# Nanobody variants against a single-stranded DNA-binding protein

The target was a single-stranded DNA-binding protein from Rhodobacterales. Its site combined a helical patch with neighbouring strands and loops.

Target sequence: MGNISPKQLRVRGIIQVIIREDMTVNEVKSPNTWTLRGRLTDDARSNARKQGAGNITNFRLAVNQPVFIGGEIDSRENYFNVTVYDADKADVAAALQKGDKVEVIGLAQLRKSEWTDRDSGEARERWNMELHVTEGFSEFAVTLLESKAAAKDPEPAE

Starting nanobody sequence: QVQLVESGGGLVQAGGSLRLSCTASGRTSSIAVTAWFRQAPGKERDRVSAISSSGSASWYHDSVKGRFTISRDNAKNTVYLQMNSLKPEDTAVYYCAAKLASRSPGGYQEFYWGQGTQVTVSS

Structure prediction before any mutation:
Amino acid sequence: MGNISPKQLRVRGIIQVIIREDMTVNEVKSPNTWTLRGRLTDDARSNARKQGAGNITNFRLAVNQPVFIGGEIDSRENYFNVTVYDADKADVAAALQKGDKVEVIGLAQLRKSEWTDRDSGEARERWNMELHVTEGFSEFAVTLLESKAAAKDPEPAE
Amino acid sequence: QVQLVESGGGLVQAGGSLRLSCTASGRTSSIAVTAWFRQAPGKERDRVSAISSSGSASWYHDSVKGRFTISRDNAKNTVYLQMNSLKPEDTAVYYCAAKLASRSPGGYQEFYWGQGTQVTVSS
């Protein structure tokens, strides 16, 4: 219990000061902010929107998580699909390449994909964990931590 | 298709400044990002800076932050790299590169490259 919500504390000037200018609706009402660090599994892809102006950028992030099993360090890899919807951030992220190490701050969303198998006619579905870098959240970001060139010996995408 | 032409390279003394230009032609309205890379002799090509299509977002490699500034003039289809406080380790061939946004999810998406411009920082 101990925390006082800025909205529940109706002290005027203090509420306005406590609620920072860069705080977003997601942080105030329903926080859903994930920070992941990992490497791109393929080059980022930029696509024009079908509706509206600007581009979106997609990439897949491999996250290696150290785990301790039996007193030894092991590694677990998890994969996350990242979609950058903020147009300016998406454009900068479009320069990311396979092997780049990045930090992504965004919101997590579980998305179901459904389709009909063209050959069998069977209904199919798949659940995907997505990380969304949406507009209106100044704290959301895609930050390049280490380029593939600094890791030496990158393979061309030819 | 996009063609990129760099200019503004040259020889400059340490502590000096240069401004590189990259002018794009062709399908310039589809450019999502324009970036500067550099490659010193015997080294791998390294990313220096990038700028969004609107010009309002940019990225800098840590080794150039505070010294280099990327900007764009969309009316001229030109991206600039202002390089101040140059050091001998900035000596390299500087390449302009652009990636186009695809109209389809599976489309080809590699950088288009310029031919490069030599920057040499003496002493």

Residues are numbered sequentially along each chain, without an antibody numbering scheme. The target's helical patch presented acidic D88 and D91 beside nonpolar V92, A94 and A95, and mainly faced the binder's CDR1 and CDR2 loops. The target strand from R45 to A48 lay along CDR3.

All structures were modelled, and every binding outcome was predicted from them rather than measured. Each variant was made from, and compared with, the parent sequence, meaning the best design at that point. Mutations always refer to the binder.

## The helical patch and the adjacent strand

The first variant carried S53I/S102R. Binder S53 had hydrogen-bonded to target D91 through both side chain and backbone, while binder S102 had paired backbone to backbone with target S46 and A48. Computed binding went down sharply, and no reliable complex emerged. Isoleucine lacks the hydroxyl that served the aspartate, and arginine may have crowded the strand pairing.

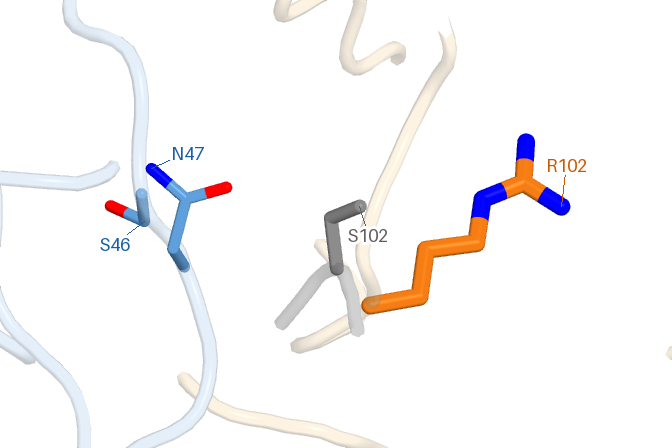
S102R is shown near target S46 and N47, with the old side chain in gray, the new one in orange and target residues in blue. Each close-up shows one of several predicted models, with close polar atoms joined by dashes; some don't hold up in repeat predictions, and the text doesn't count them.

In S58A/G107D, the original serine had only grazed target V92, and the glycine backbone had hydrogen-bonded to target R45. The result was a large fall in computed binding, with the binder's placement uncertain. An aspartate near an arginine might seem attractive, but it may have suited the loop's shape too poorly to form a salt bridge.

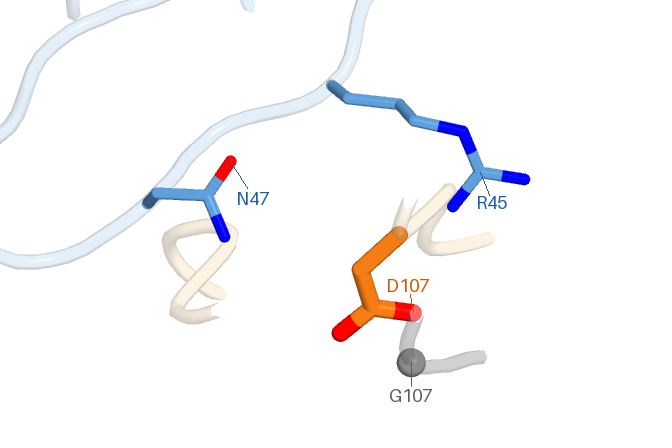
G107D is overlaid on the parent's pose beside target R45 and N47.

V33F/S52K enlarged two residues facing the helical patch. Binder V33 had rested against target D91, A94 and A95, and binder S52 against target D91. Computed binding dropped steeply, and the variant found no clear position. Both side chains were plausibly too large for this close approach, despite lysine's complementary charge.

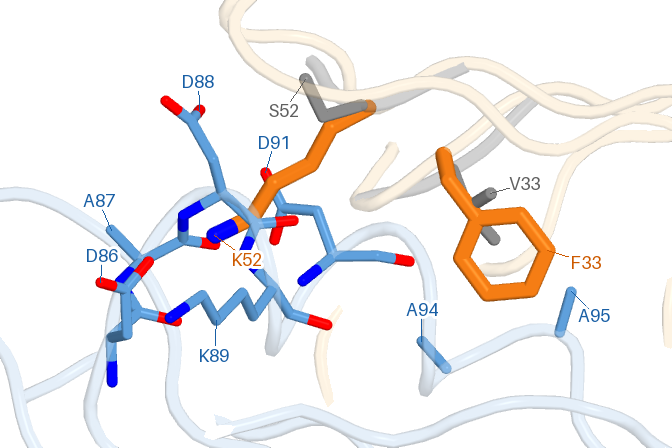
S52K and V33F are placed on the parent's pose near target D88, D91, A94 and A95.

S54D/A57D/K99V/A101L spanned both surfaces. Binder S54 had hydrogen-bonded to target D88, which binder A57 also touched. The lysine had donated hydrogen bonds to the backbone of target A44 and A94, and binder A101 had nestled against target S46, N47 and N55. Computed binding went far down, leaving no dependable structure. Repulsion between the new aspartates and target D88 was one likely cause, and loss of the lysine's bonds another.

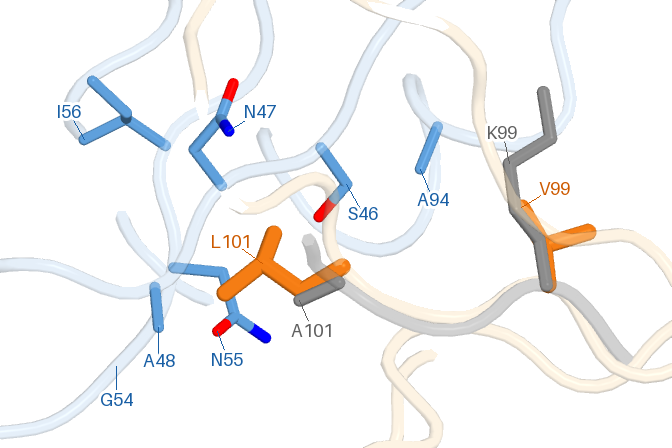
A101L and K99V are superimposed on the parent's pose among target S46, N47, N55 and A94.

A32H/K99V/S104Q/G106A combined the same lysine mutation with changes at lightly engaged positions. The alanine had brushed target S46, N55, D91 and A94, the serine target N47, and the glycine target R45. Computed binding fell heavily, and the docking was uncertain. Valine cannot link the strand and helix as the lysine's amino group had, a plausible explanation, although the added bulk elsewhere could have contributed.

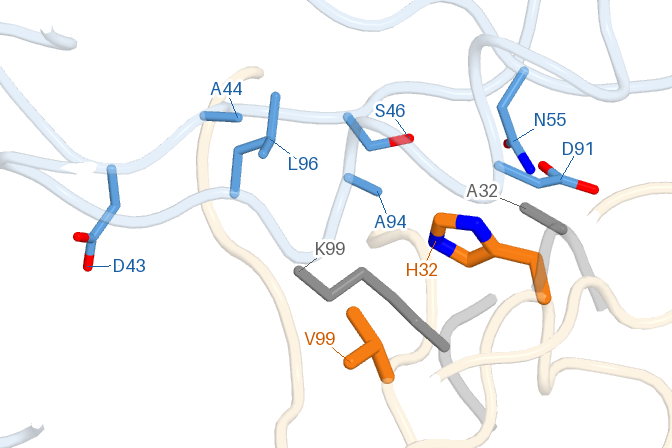
A32H and K99V appear with target A44, S46, N55, D91 and A94.

## CDR3 and the flanking loops

Q109E/E110Y altered adjacent CDR3 residues. Binder Q109 had lain against target R45 and S46, hydrogen-bonding to the latter's backbone, while binder E110 had sat near the like charge of target E158. Computed binding went down by a wide margin, and new contacts could not be assigned. Glutamate lacks glutamine's hydrogen-bond donor, a loss that may have outweighed any relief of repulsion next door.

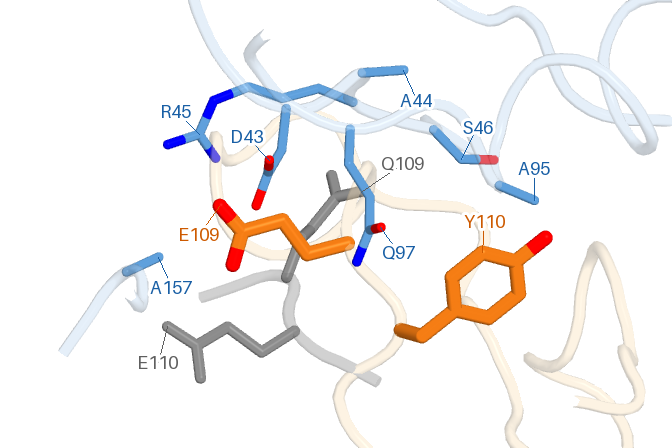
Q109E and E110Y are laid onto the parent's pose near target R45, S46, A95 and Q97.

The next variant was S52A/S56A/A101V/Q109D. The two serines had respectively touched target D91 and hydrogen-bonded to target D88, while the alanine and glutamine had both met the strand around target S46. A large decrease in computed binding followed, without a settled pose. Removing hydroxyls beside the acidic patch, adding a branched side chain against the strand and losing the glutamine's amide could each have been costly.

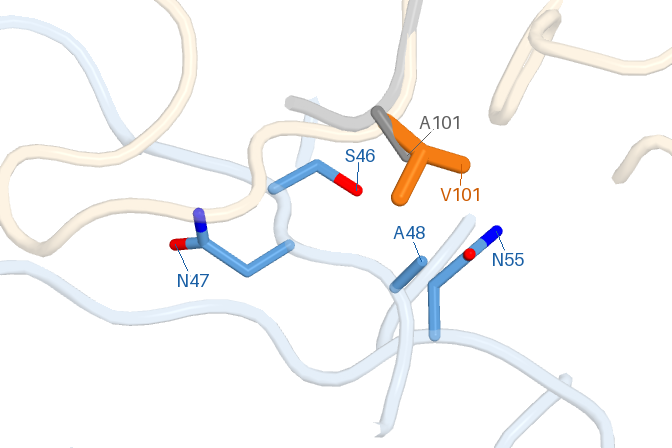
A101V is set on the parent's pose against target S46, N47, A48 and N55.

L100V/E110Q shortened a leucine that had only skimmed target S46 and neutralized the glutamate near target E158. Computed binding went up, and this variant became the parent sequence. Binder V100 still made only slight contact, binder Q110 had no consistent partner, and framework E44 of the binder lost its contact with target K152. Relief of charge repulsion was a reasonable explanation, though an effect of valine on the loop could not be excluded.

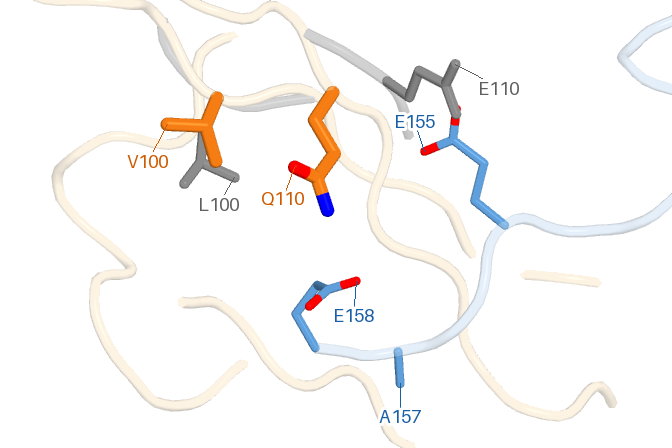
E110Q and L100V are drawn with target E155, A157 and E158.

On this background, S58A/A101P changed the serine at the edge of target V92 and the alanine against target S46, N47 and N55. Computed binding went down markedly. Both new residues kept their predecessors' contacts, but the surroundings of target D91 shifted: binder A32 gained contact with it, binder S52 lost contact, and binder S53 lost its backbone hydrogen bond. Either mutation may therefore have acted indirectly, by disturbing how CDR2 sat on the helix.

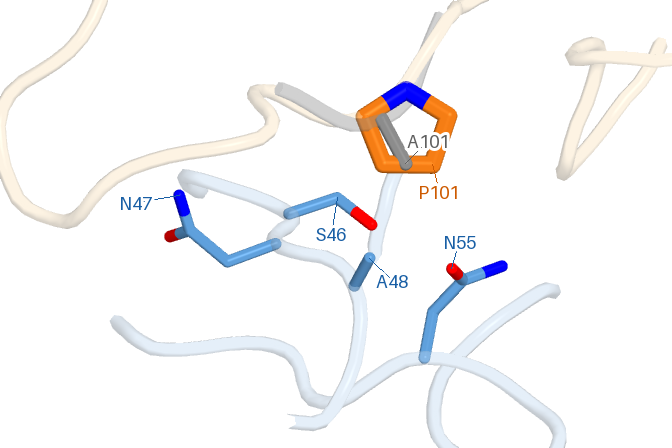
A101P is shown beside target S46, N47, A48 and N55.

S52T/A57G/G106A/G107Y involved both CDR2 and CDR3. In the parent sequence, binder S52 now hydrogen-bonded to target D88 as well as touching target D91, and binder A57 also met target D88. Binder G106 had grazed target R45, to which binder G107 made its backbone bond. Computed binding was much lower, with no trustworthy arrangement. Tyrosine may have overfilled the space beside the strand, while glycine at position 57 offered no side chain for packing.

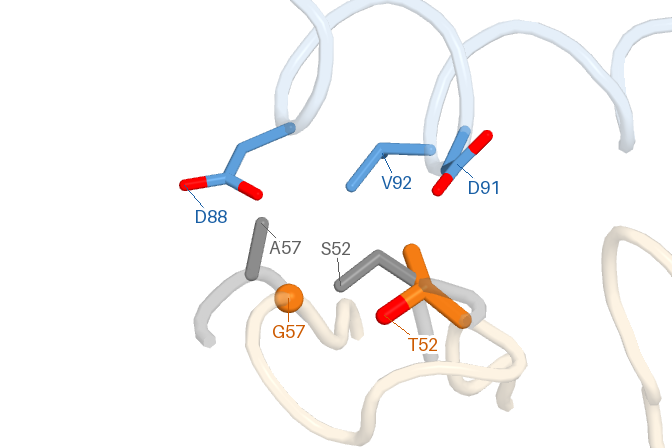
S52T and A57G appear beside target D88, D91 and V92.

W59N/K99T/A101D/S102G replaced the tryptophan lying on target L144, the lysine bridging target A44 and A94, and the two residues following target S46 to A48. Computed binding plunged, and the complex was poorly defined. Asparagine probably could not replace the tryptophan's broad nonpolar surface, nor threonine the lysine's reach, and glycine may have loosened the paired backbone.

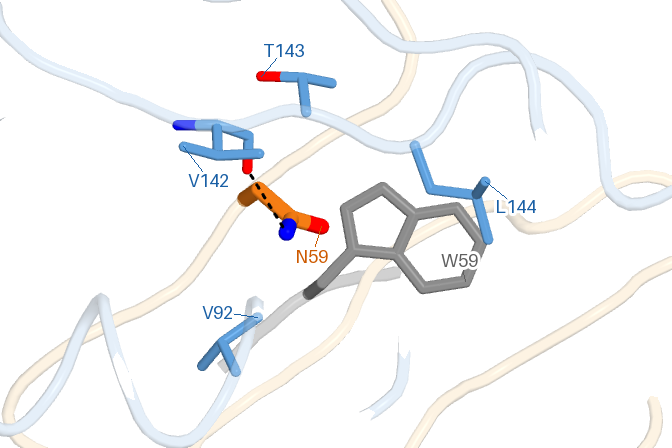
W59N is shown with target V92, V142, T143 and L144.

In A32V/A101G/S102T/Q110R, binder A32 had lightly touched target S46, N55 and D91, binder A101 and S102 had held the strand, and binder Q110 had lacked a steady partner. Computed binding went down greatly, and no convincing pose was obtained. Glycine removed the methyl group that had fitted against the strand, and the branched valine and threonine may have been awkward nearby.

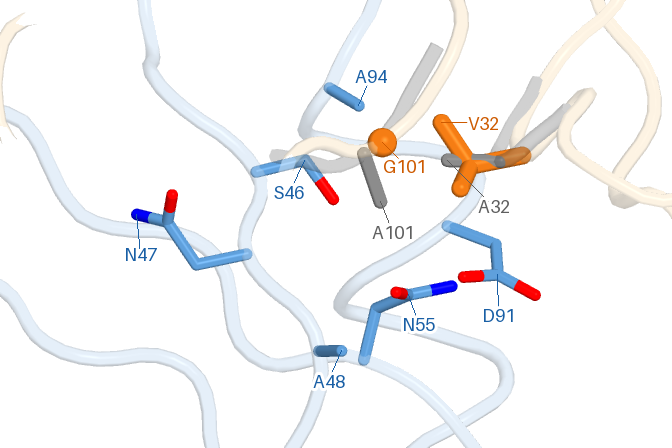
A101G and A32V are drawn among target S46, N47, N55 and D91.

## The surfaces around target S46, D88 and D91

A32S/A57L/G107A/Q109T involved all three CDRs. Binder A32 had made its glancing contacts, and binder A57 had packed only against target D88. The glycine had bonded to target R45, and the glutamine to the backbone of target S46. Computed binding rose, and all four mutations were carried into the parent sequence.

Binder S32 now hydrogen-bonded to target S46 and rested on target N55, while binder L57 reached across target D88, K89 and V92. Binder T109 kept the bond to the backbone of target S46, a residue that binder K99 now also packed against. Binder A107 lost the glycine's bond, and binder R47 lost its bond to target Q97. The added hydroxyl and broader nonpolar contact probably outweighed these losses, although no mutation was tested alone.

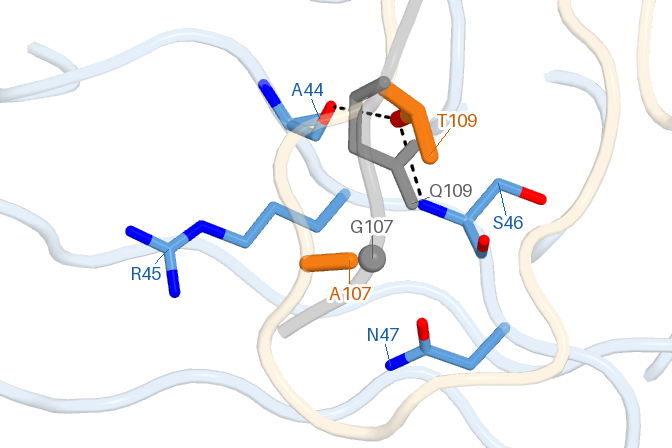
Q109T and G107A are shown along target A44, R45, S46 and N47.

S53I/S54G/S56V/L57F was confined to CDR2. Binder S53 and S54 had hydrogen-bonded to target D91 and D88 respectively, binder S56 now only brushed target D88, and the leucine had covered target D88, K89 and V92. Computed binding fell far below that of the parent sequence, with no reliable placement. Stripping hydroxyls from the loop likely left the target's aspartates short of partners, and the rigid phenyl ring may have fitted less well than leucine.

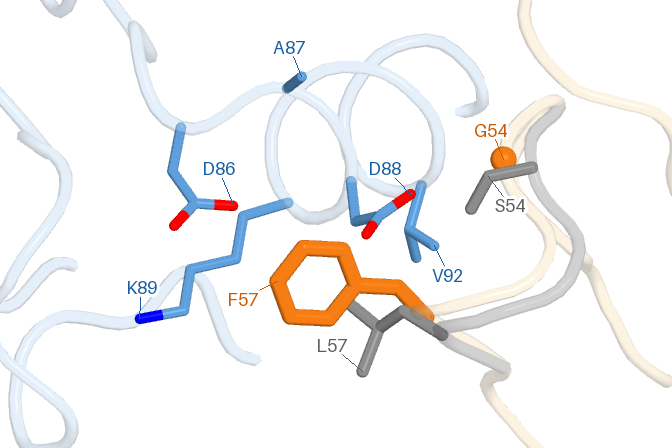
L57F and S54G are overlaid on the parent's pose near target D88, K89 and V92.

V33L/S53N/K99L/S102F changed the valine on target D91, A94 and A95, the serine bonded to target D91, the lysine bonded to target A44 and A94, and the serine paired with target S46 and A48. Computed binding went down severely, and the binding geometry was unresolved. Leucine could not supply the lysine's hydrogen bonds, and the other mutations added bulk where space was probably limited.

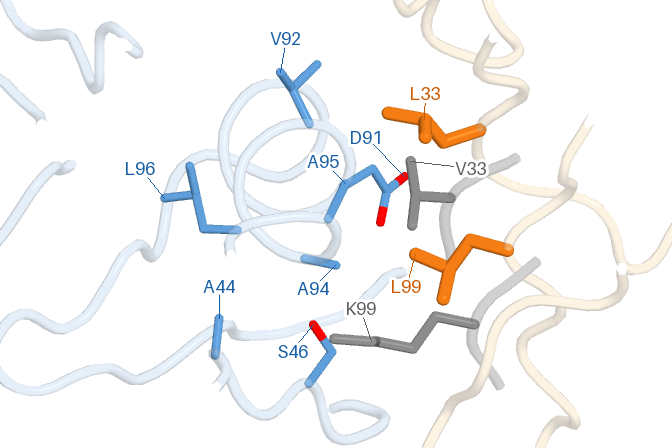
K99L and V33L appear with target A44, S46, D91, A94 and A95.

## The interface as a whole

The best design carried A32S/A57L/L100V/G107A/Q109T/E110Q. Its computed binding was far above that of the starting nanobody, and its interface was predicted with confidence.

Final sequence: QVQLVESGGGLVQAGGSLRLSCTASGRTSSISVTAWFRQAPGKERDRVSAISSSGSLSWYHDSVKGRFTISRDNAKNTVYLQMNSLKPEDTAVYYCAAKVASRSPGAYTQFYWGQGTQVTVSS

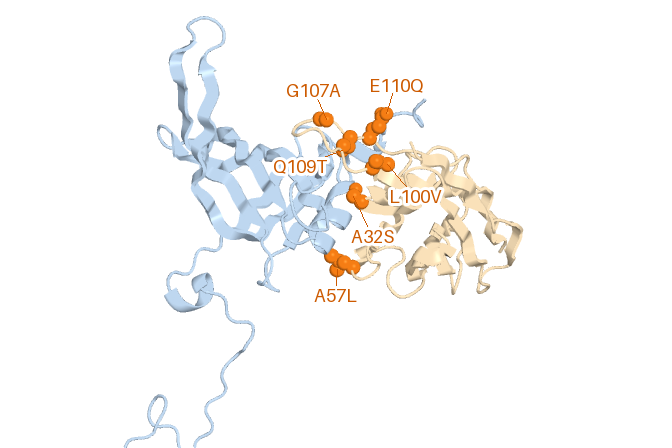
The final complex is shown with the target in pale blue, the binder in pale orange and side chains that differ from the start as orange spheres.

At the helical patch, the predictions favored small hydroxyl-bearing residues at binder positions 52, 53 and 54 to hydrogen-bond with target D88 and D91. Around them, binder V33, L57 and W59 supplied nonpolar packing. Binder K99 linked the helix to the start of the strand, and binder R47, which was never varied, formed a salt bridge with target D100.

Along the target strand, the predictions favored compact binder residues: alanine at 101, serine at 102 for backbone pairing, and serine at 32 and threonine at 109 to bond with target S46. The preferred design also had neutral glutamine at binder position 110, in place of an acid near target E158.

The predictions argued against replacing binder K99 or A101, enlarging binder V33, S52, S53 or S102, and putting acidic residues at binder positions 54, 57, 107 or 109. Because every variant combined mutations, these preferences remained inferences about individual positions.